The target is a heavy-metal chelation domain-containing protein from Thermodesulfobacteriota.

Target sequence: MMNQPELLRGLLRDLDQITDHEVHEIIAGDCGHLVAVDSARMGIASWALHHPVPARELPLPGAAKSAKDLAQSLLSEDPMEATLGLACLNSMLPPPPLQKLRAIKAQDLILRYGRGKNVAVIGHFPFVAKLGGEFNQFSVLEKSPRPGDLHAEQAPNVLPSADLVAISATTLANGTLAEILAWCSPSAMKILLGPSTPLTPTLFVYGINILAGCLVENRGLVKQGILTGRSFKQLQGIRHVVWEM

Starting nanobody, numbered sequentially along the chain: EVQLVESGGGLVQAGGSLRLFCAASGFTESYFTMAWLRQAPGKRREWVATIHVQGITLYADSVKDRFTISRDNAKNTVSLQMNSLKPEDTAIYFCARLWLGARNGRLVYKIGNGYWGQGTQVTVSS

Modelled complex:
Amino acid sequence: MMNQPELLRGLLRDLDQITDHEVHEIIAGDCGHLVAVDSARMGIASWALHHPVPARELPLPGAAKSAKDLAQSLLSEDPMEATLGLACLNSMLPPPPLQKLRAIKAQDLILRYGRGKNVAVIGHFPFVAKLGGEFNQFSVLEKSPRPGDLHAEQAPNVLPSADLVAISATTLANGTLAEILAWCSPSAMKILLGPSTPLTPTLFVYGINILAGCLVENRGLVKQGILTGRSFKQLQGIRHVVWEM
Amino acid sequence: EVQLVESGGGLVQAGGSLRLFCAASGFTESYFTMAWLRQAPGKRREWVATIHVQGITLYADSVKDRFTISRDNAKNTVSLQMNSLKPEDTAIYFCARLWLGARNGRLVYKIGNGYWGQGTQVTVSS
Repeated sequence: MMNQPELLRGLLRDLDQITDHEVHEIIAGDCGHLVAVDSARMGIASWALHHPVPARELPLPGAAKSAKDLAQSLLSEDPMEATLGLACLNSMLPPPPLQKLRAIKAQDLILRYGRGKNVAVIGHFPFVAKLGGEFNQFSVLEKSPRPGDLHAEQAPNVLPSADLVAISATTLANGTLAEILAWCSPSAMKILLGPSTPLTPTLFVYGINILAGCLVENRGLVKQGILTGRSFKQLQGIRHVVWEM
Repeated sequence: EVQLVESGGGLVQAGGSLRLFCAASGFTESYFTMAWLRQAPGKRREWVATIHVQGITLYADSVKDRFTISRDNAKNTVSLQMNSLKPEDTAIYFCARLWLGARNGRLVYKIGNGYWGQGTQVTVSS
């Protein structure tokens, strides 16, 4: 059974045959939800600010000039460093062939494939509250549950019977994706979604069926949105894309 | 439980060398960005060296070319080789696990309580 580090190393191996690039810019908002890395292209990832009780701020160690080096941060057990590495990985991955990408919203796919079925969502997505009535059973699993949510500890009780599981790509950076996949039924449709989602067929090998992420089309708009605290839903300069296996 | 234990300090004459060690338990140090800091009597704690999770190393100007930070993943340790020591290097040396954050639109590393070792004393005599 694949563990989280093995899963992440597999994603990093996608870069093995790619010529390295310089990291030109790293963009992070103070209270925002996103980080971007500009290298071969611009890649984005979601992060939630983690605030250990700070004693001291230190300068960022001299910027990793190599994007392949920075992408190795994905292996960090600091979720914020892992998120930076994930944005960097996304900045280096070759764009998928356009004919394989659909410009549809992830919520439309969740409805299409999940209507009348048992659906579980790992993480919080704004569209979730609007969809719950369409499913036979609907479970939202969170580490900090809102009213109506289940605590993430309930995942082993819920996921084996779910027909469709929508998983936040932030689980790559917070170290939980491999465990979540292990609890899912092999026959369940598994969707990885959010700005962090690597658009690579390697994730299909891991048993994910649908990748719902984005491509950056305008660096300036993405930079402005991140620095001003826009959410992924609000962010301009990106194209939302879906890659079905 | 996360613990960091520094060792290798001592008294050394100016121009000499010491090697400090930081043993990590409760976590795998190679999965984090780690740093050495120091505090001389009556002075603020200052950054000495960082080793990134990527393996890239950085040094304060005052120690560059004299100090080398490294990892030994098999032993779960971080080391600081200190050469050409000066009386100004006299301090308690601390190993720290760093966390990445953002402030005012830029990335910064942060250290919280509980992510420091107890320190090891280095005294350089003239």

All structures and binding outcomes here are a model's predictions, with nothing measured.

The first variant is Leu98Phe/Leu100Phe/Gly105Leu, all in the binder's CDR3 loop. Leu98 rests on target Leu58, Leu100 lies against target Trp47, Met80, Glu81 and Leu84, and the Gly105 backbone hydrogen-bonds to target Asp30. By the model, this variant is far less likely to bind. It cannot be placed reliably on the target. Each mutation adds bulk at an existing contact, so crowding is plausible. The starting design remains the current lead.

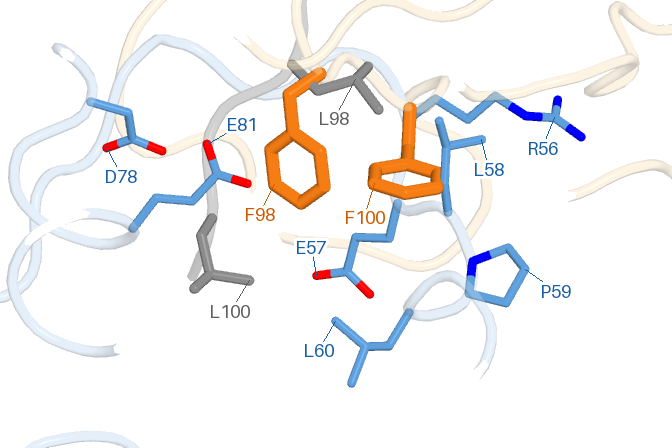
Leu100Phe and Leu98Phe are overlaid on the earlier pose near target Leu58, Asp78 and Glu81, with old side chains gray, new ones orange and target residues blue. Only one of the repeated predictions is pictured each time, with dashes for its possible hydrogen bonds; some don't hold up in repeat predictions, and the text doesn't count them.

Next comes Gln54Ser/Trp99Gly/Asn113Leu. In CDR2, Gln54 hydrogen-bonds to target Ser73; in CDR3, Trp99 covers target His50, Pro52 and Asp78, and Asn113 grazes target Val53. A much stronger binder is expected, and it becomes the current lead. Ser54 meets target Gln72, and binder His52 takes over the bond to Ser73, while Gly99 and Leu113 make little or no contact. Smaller side chains at 54 and 99 may let the loops settle better, though the three effects cannot be separated.

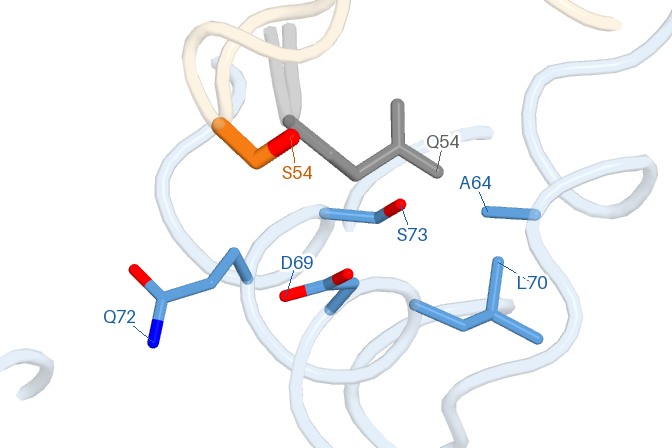
Gln54Ser is shown beside target Asp69, Gln72 and Ser73.

Gly105Leu/Lys110Arg changes the glycine bonded to target Asp30 and a CDR3 lysine now resting on target Val53. The model finds binding much less likely and gives no dependable arrangement. Arginine preserves the charge, so suspicion falls more on the leucine: glycine allows tight backbone turns that other residues resist.

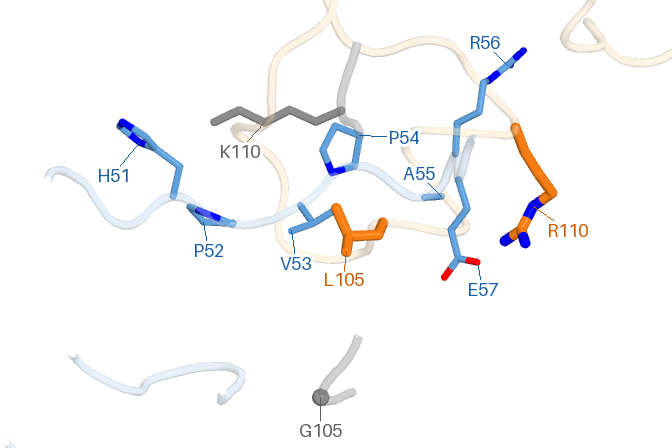
Gly105Leu and Lys110Arg are overlaid on the earlier pose, with target Val53, Pro54 and Glu57.

In Ser54Lys/Arg103Leu, the original serine touches target Gln72 and the CDR3 arginine forms a salt bridge with target Glu57. This is expected to be a far weaker binder, and its position on the target is uncertain. Leucine cannot pair with a carboxylate, and lysine puts a long side chain back at 54. Either could be responsible.

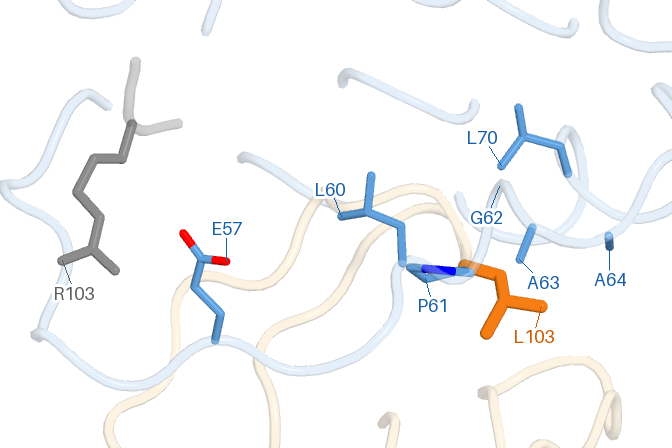
Arg103Leu is overlaid on the earlier pose near target Glu57, Leu60 and Pro61.

Tyr31Arg/Phe32Leu/Lys110Arg replaces two CDR1 aromatics and the lysine on target Val53. Tyr31 lies against target Pro5 and Glu77, and Phe32 against target Glu77 and Asp78. The variant is less likely to bind, by the model. Arg31 gains a salt bridge to Glu77 but approaches target Arg9, Leu32 keeps the same partners, and Arg110 only skims the surface. Repulsion from Arg9 and looser packing may outweigh the new charge pair.

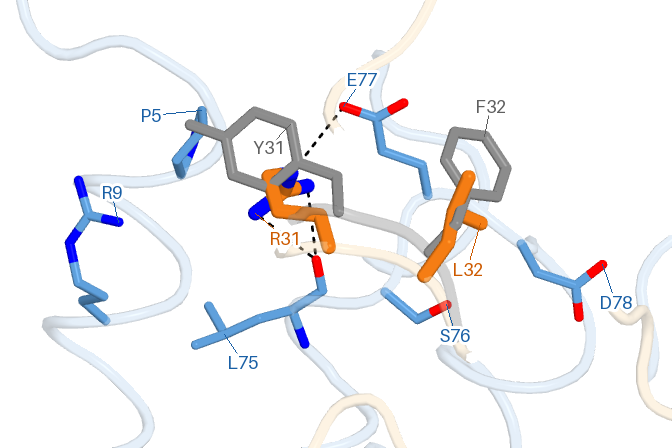
Tyr31Arg and Phe32Leu appear with target Pro5, Arg9, Glu77 and Asp78.

Val53Asn/Ala102Asn/Gly105Lys introduces polar side chains in CDR2 and CDR3. Binder Val53 sits on target Ser73 and Ser76, Ala102 brushes target Gly29 and Asp30, and Gly105 bonds to Asp30. The prediction is a much weaker binder, with no trustworthy structure. Lysine might seem a good match for the aspartate, but the existing bond uses the backbone, whose shape may matter more than added charge.

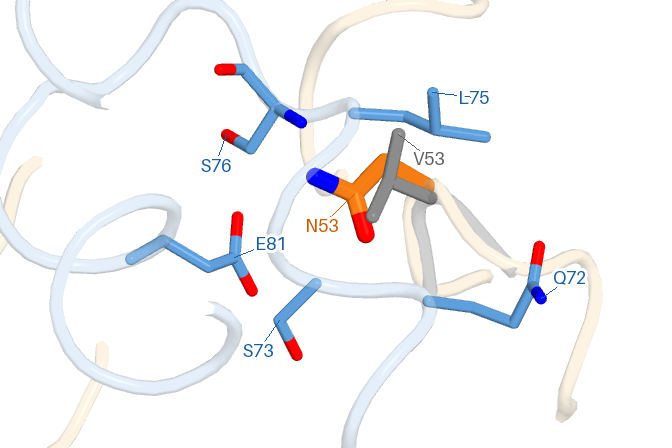
Val53Asn is overlaid on the earlier pose near target Ser73, Leu75 and Ser76.

Tyr31Trp/Arg106Gly enlarges the ring on target Pro5 and Glu77 and removes a CDR3 side chain with no lasting target contact. Binding becomes far less likely in the model, which cannot settle on a placement. The contacts do not explain this, although tryptophan could fit poorly or a second consecutive glycine could make the loop too flexible.

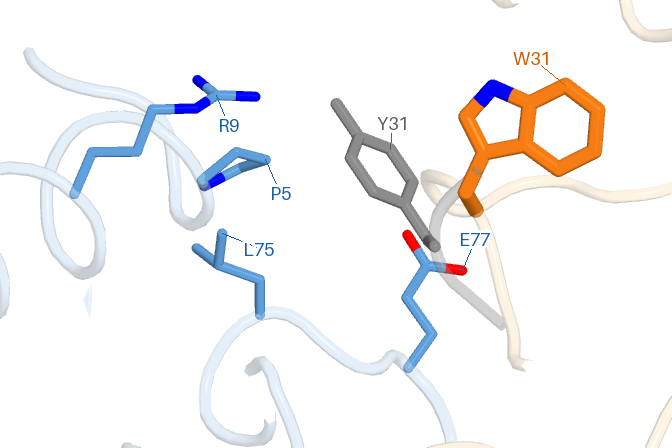
Tyr31Trp is overlaid on the earlier pose near target Pro5, Arg9 and Glu77.

Tyr109His/Lys110Asn alters neighbors in CDR3. Tyr109 lies across target Leu58, Leu60 and Pro61 and hydrogen-bonds to target Glu81, while Lys110 touches target Val53. A far weaker binder is expected. His109 keeps Leu60 and makes a backbone bond to Leu58 but loses Pro61 and Glu81; Asn110 shifts to target Pro54. Histidine is probably too short to serve both the hydrophobic patch and the glutamate, as tyrosine's ring and hydroxyl do.

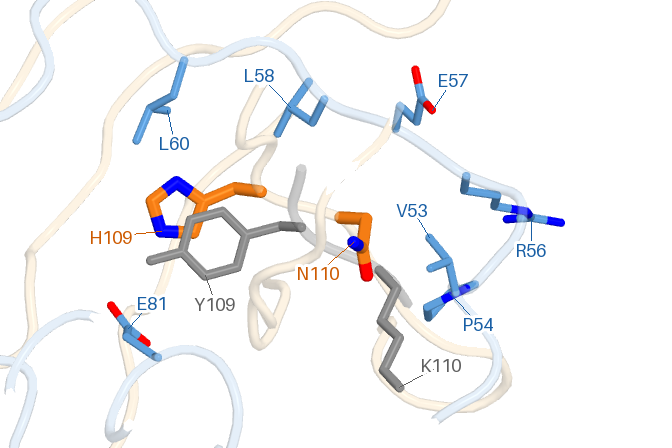
Tyr109His and Lys110Asn are shown with target Pro54, Leu58, Leu60 and Glu81.

His52Trp/Ala102Val enlarges two side chains. His52, in CDR2, touches target Pro61 and hydrogen-bonds to target Ser73 and Glu81, whereas Ala102 hardly reaches target Gly29 and Asp30. The model rates this variant more likely to bind, making it the current lead. Trp52 lies on target Leu60 and Pro61, Val102 meets target Ala28 and Trp47, and binder Leu100 also picks up that tryptophan. Together, these hydrophobic contacts appear to repay the lost hydrogen bonds.

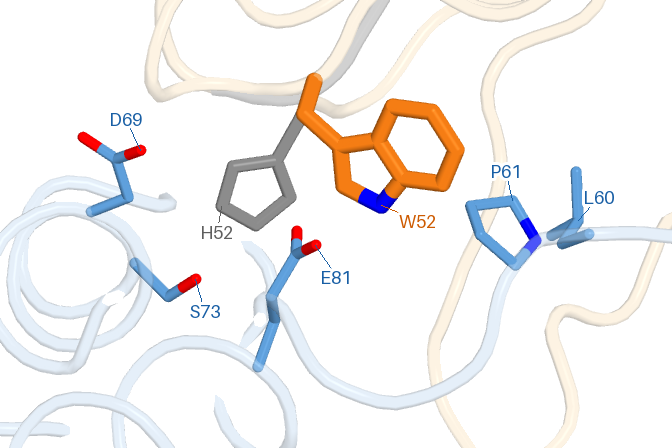
His52Trp is shown among target Leu60, Pro61, Ser73 and Glu81.

Tyr31Arg/Val53Tyr/Gly105Met involves all three loops. Tyr31 now bonds to target Arg9, Ser76 and Glu77, binder Val53 rests on target Leu75 and Ser76, and Gly105 holds target Asp30. The result is expected to bind much more weakly. The nanobody docks differently, with Arg31 paired to target Asp78 and the other two new residues scarcely in contact. That salt bridge probably reflects the loss of the original fit.

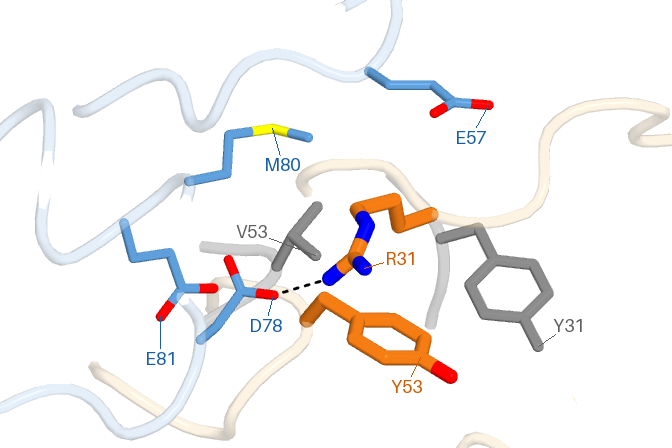
Tyr31Arg and Val53Tyr appear near target Asp78, Met80 and Glu81, with the old binder overlaid on the new pose.

Val53Tyr/Ser54Gly is confined to CDR2, where the valine touches target Leu75 and Ser76 and the serine touches target Gln72. By the model, binding is far less likely. Tyr53 spreads onto target Gln72 and Ser73, but Gly54 loses contact, binder Ile56 leaves target Asp69, and binder Tyr31 leaves target Pro5. The larger ring may gain its contacts at other residues' expense, or glycine may loosen the turn.

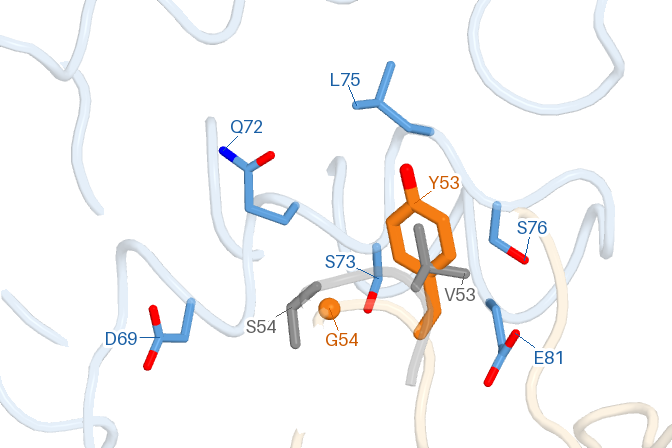
Val53Tyr and Ser54Gly are shown with target Gln72, Ser73, Leu75 and Ser76.

Gly99Asn/Gly112Asp/Leu113Asn changes CDR3 positions with little direct involvement: Gly99 grazes target Asp78, and the others have no stable partner. This variant is expected to be a stronger binder and takes over as the current lead. The new residues engage the target no more than the old, so their contacts offer no explanation. Binder Arg103 and Val108 both gain contact with target Val53, suggesting an indirect effect on loop shape.

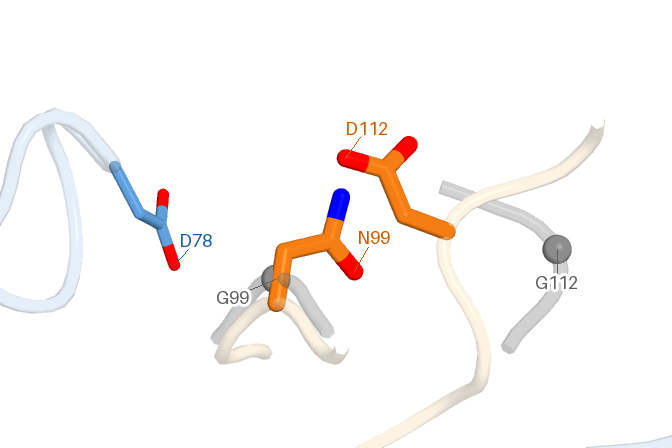
Gly99Asn and Gly112Asp are shown with target Asp78.

Ser54Arg/Gly105Pro replaces the serine now against target Asp69 and Gln72 and the glycine bonded to target Asp30. The model makes binding much less likely and finds no convincing fit. Proline restricts the backbone and lacks an amide hydrogen to donate, so it could break the Asp30 bond. Arginine may also be too large for 54, despite the nearby acid.

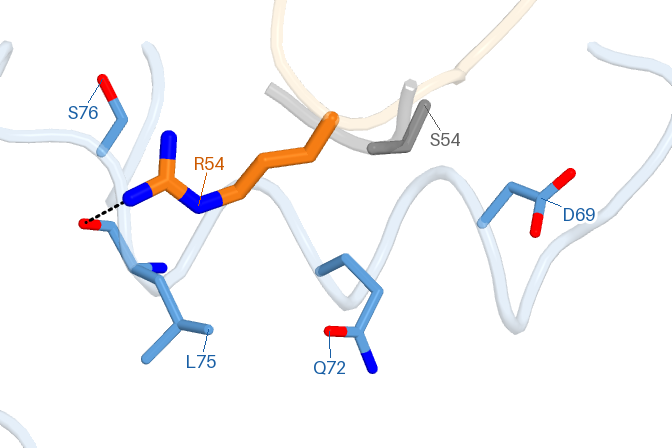
Ser54Arg is shown near target Asp69 and Gln72.

Ser54Leu/Val102Trp/Lys110Phe adds hydrophobic bulk where Ser54 meets target Asp69 and Gln72, Val102 meets target Ala28 and Trp47, and Lys110 meets target Pro54 and Glu57. Predicted binding is far weaker. Leu54 retains only Gln72, Trp102 extends to target Gly29 and Asp30, and Phe110 moves to target His51 and Val53. Binder Leu107 loses target Leu84 and binder Val108 loses target Val53, so the larger groups may displace useful packing.

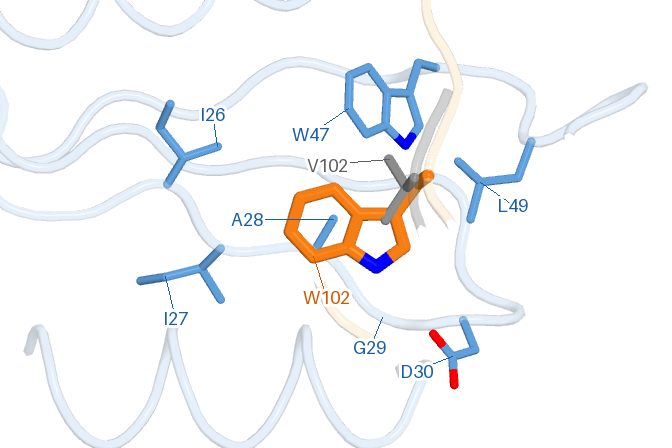
Val102Trp appears with target Ala28, Gly29, Asp30 and Trp47.

Asn104Asp/Gly105Arg changes both residues whose backbones bond to target Asp30. According to the model, this variant is far less likely to bind, and no reliable complex emerges. Asp104 would bring negative charge close to the target's aspartate, while Arg105 may disturb a turn that depends on glycine.

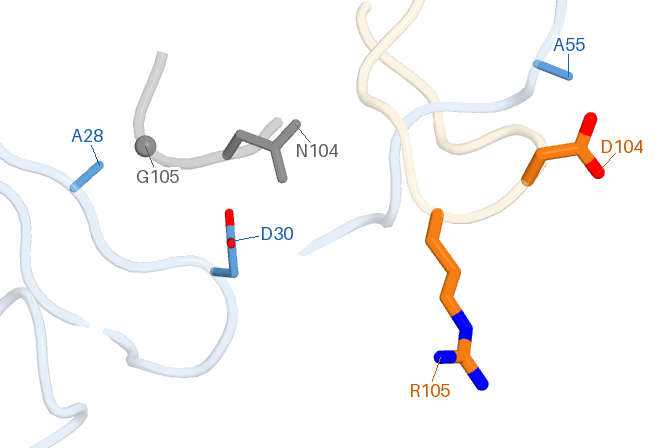
Gly105Arg and Asn104Asp are overlaid on the earlier pose near target Ala28 and Asp30.

In Tyr31Glu/Asn104Tyr/Leu107Ile, the outgoing tyrosine rests on target Pro5 and Glu77, the asparagine's backbone bonds to target Asp30, and the leucine touches target Ile26 and Leu84. A much weaker binder is predicted. Tyr104 keeps the backbone bond and Ile107 keeps both partners, but Glu31 disengages, binder Phe32 leaves target Glu77 and Asp78, and binder Leu100 loses its bond to Asp78. Repulsion between Glu31 and this acidic stretch is a likely contributor.

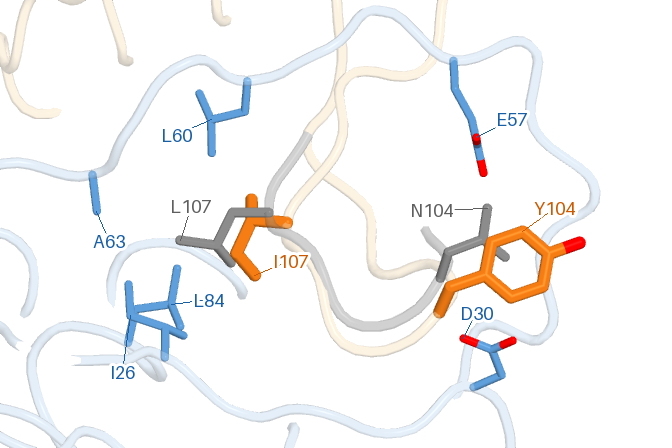
Leu107Ile and Asn104Tyr are shown with target Ile26, Asp30, Leu60 and Leu84.

Tyr31Trp/Ile56Trp/Asn99Tyr places a large aromatic in each loop. Beforehand, Tyr31 touches target Pro5 and Glu77, Ile56 touches target Asp69, and Asn99 brushes target Asp78. The model judges the variant less likely to bind. Trp31 trades Pro5 for target Leu75, Trp56 moves to target Pro61, Ala63 and Ala64, and Tyr99 presses on Asp78. Other contacts form too, but CDR3 loses packing on target Val53 and Leu84, perhaps because the loops shift to accommodate the rings.

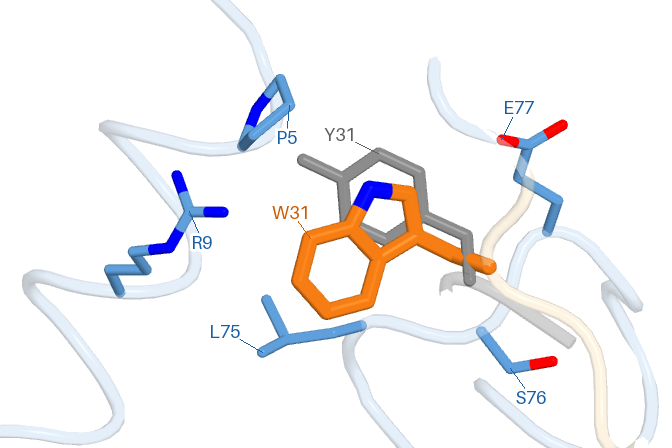
Tyr31Trp appears beside target Pro5, Leu75, Ser76 and Glu77.

The best design overall is the lead produced by Gly99Asn/Gly112Asp/Leu113Asn, which is expected to be a much stronger binder than the start. Its net mutations are His52Trp/Gln54Ser/Trp99Asn/Ala102Val/Gly112Asp, with position 113 back to asparagine.

Final sequence: EVQLVESGGGLVQAGGSLRLFCAASGFTESYFTMAWLRQAPGKRREWVATIWVSGITLYADSVKDRFTISRDNAKNTVSLQMNSLKPEDTAIYFCARLNLGVRNGRLVYKIDNGYWGQGTQVTVSS

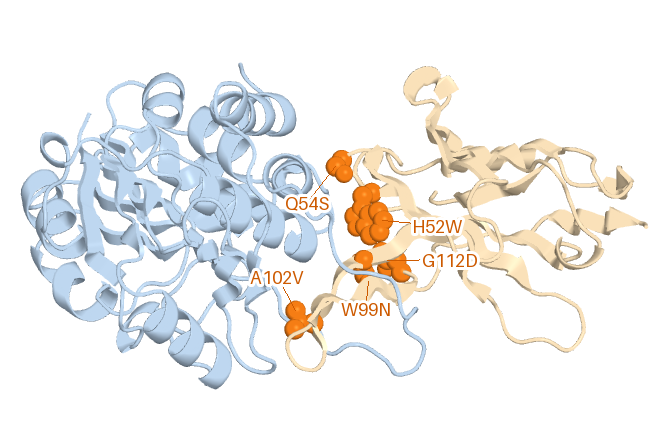
The final complex shows the target in pale blue and the binder in pale orange, with side chains that differ from the start as orange spheres.

For this target, the predictions favor a binder whose CDR3 combines hydrophobic packing with well-placed polar bonds. Medium aliphatic side chains at 100, 102 and 107 suit target Ile26, Ala28, Trp47, Met80 and Leu84. Binder Tyr109 spans target Leu60 and Glu81, Arg103 and Lys110 bring positive charge to target Glu57, and the backbone at 104 and 105 holds target Asp30. Glycine is the safest choice at 105: every variant replacing it fares far worse, although none changes it alone.

In CDR1, the predictions favor Tyr31 and Phe32 against target Glu77 and Asp78, with Thr33 bonding to target Glu81. In CDR2, they favor compact residues at 53, 54 and 56 along the target surface from Asp69 to Ser76. Binder Trp52 arrives together with Val102 and shows no steady contact in the final complex, so its own value is uncertain.

Because the mutations come in groups, the cautions are also inferences. The predictions argue against acidic residues at 31 or 104, long side chains at 54, a shorter ring at 109, and large aromatics at 53, 56, 99 or 102, where extra local contact tends to accompany a poorer overall fit.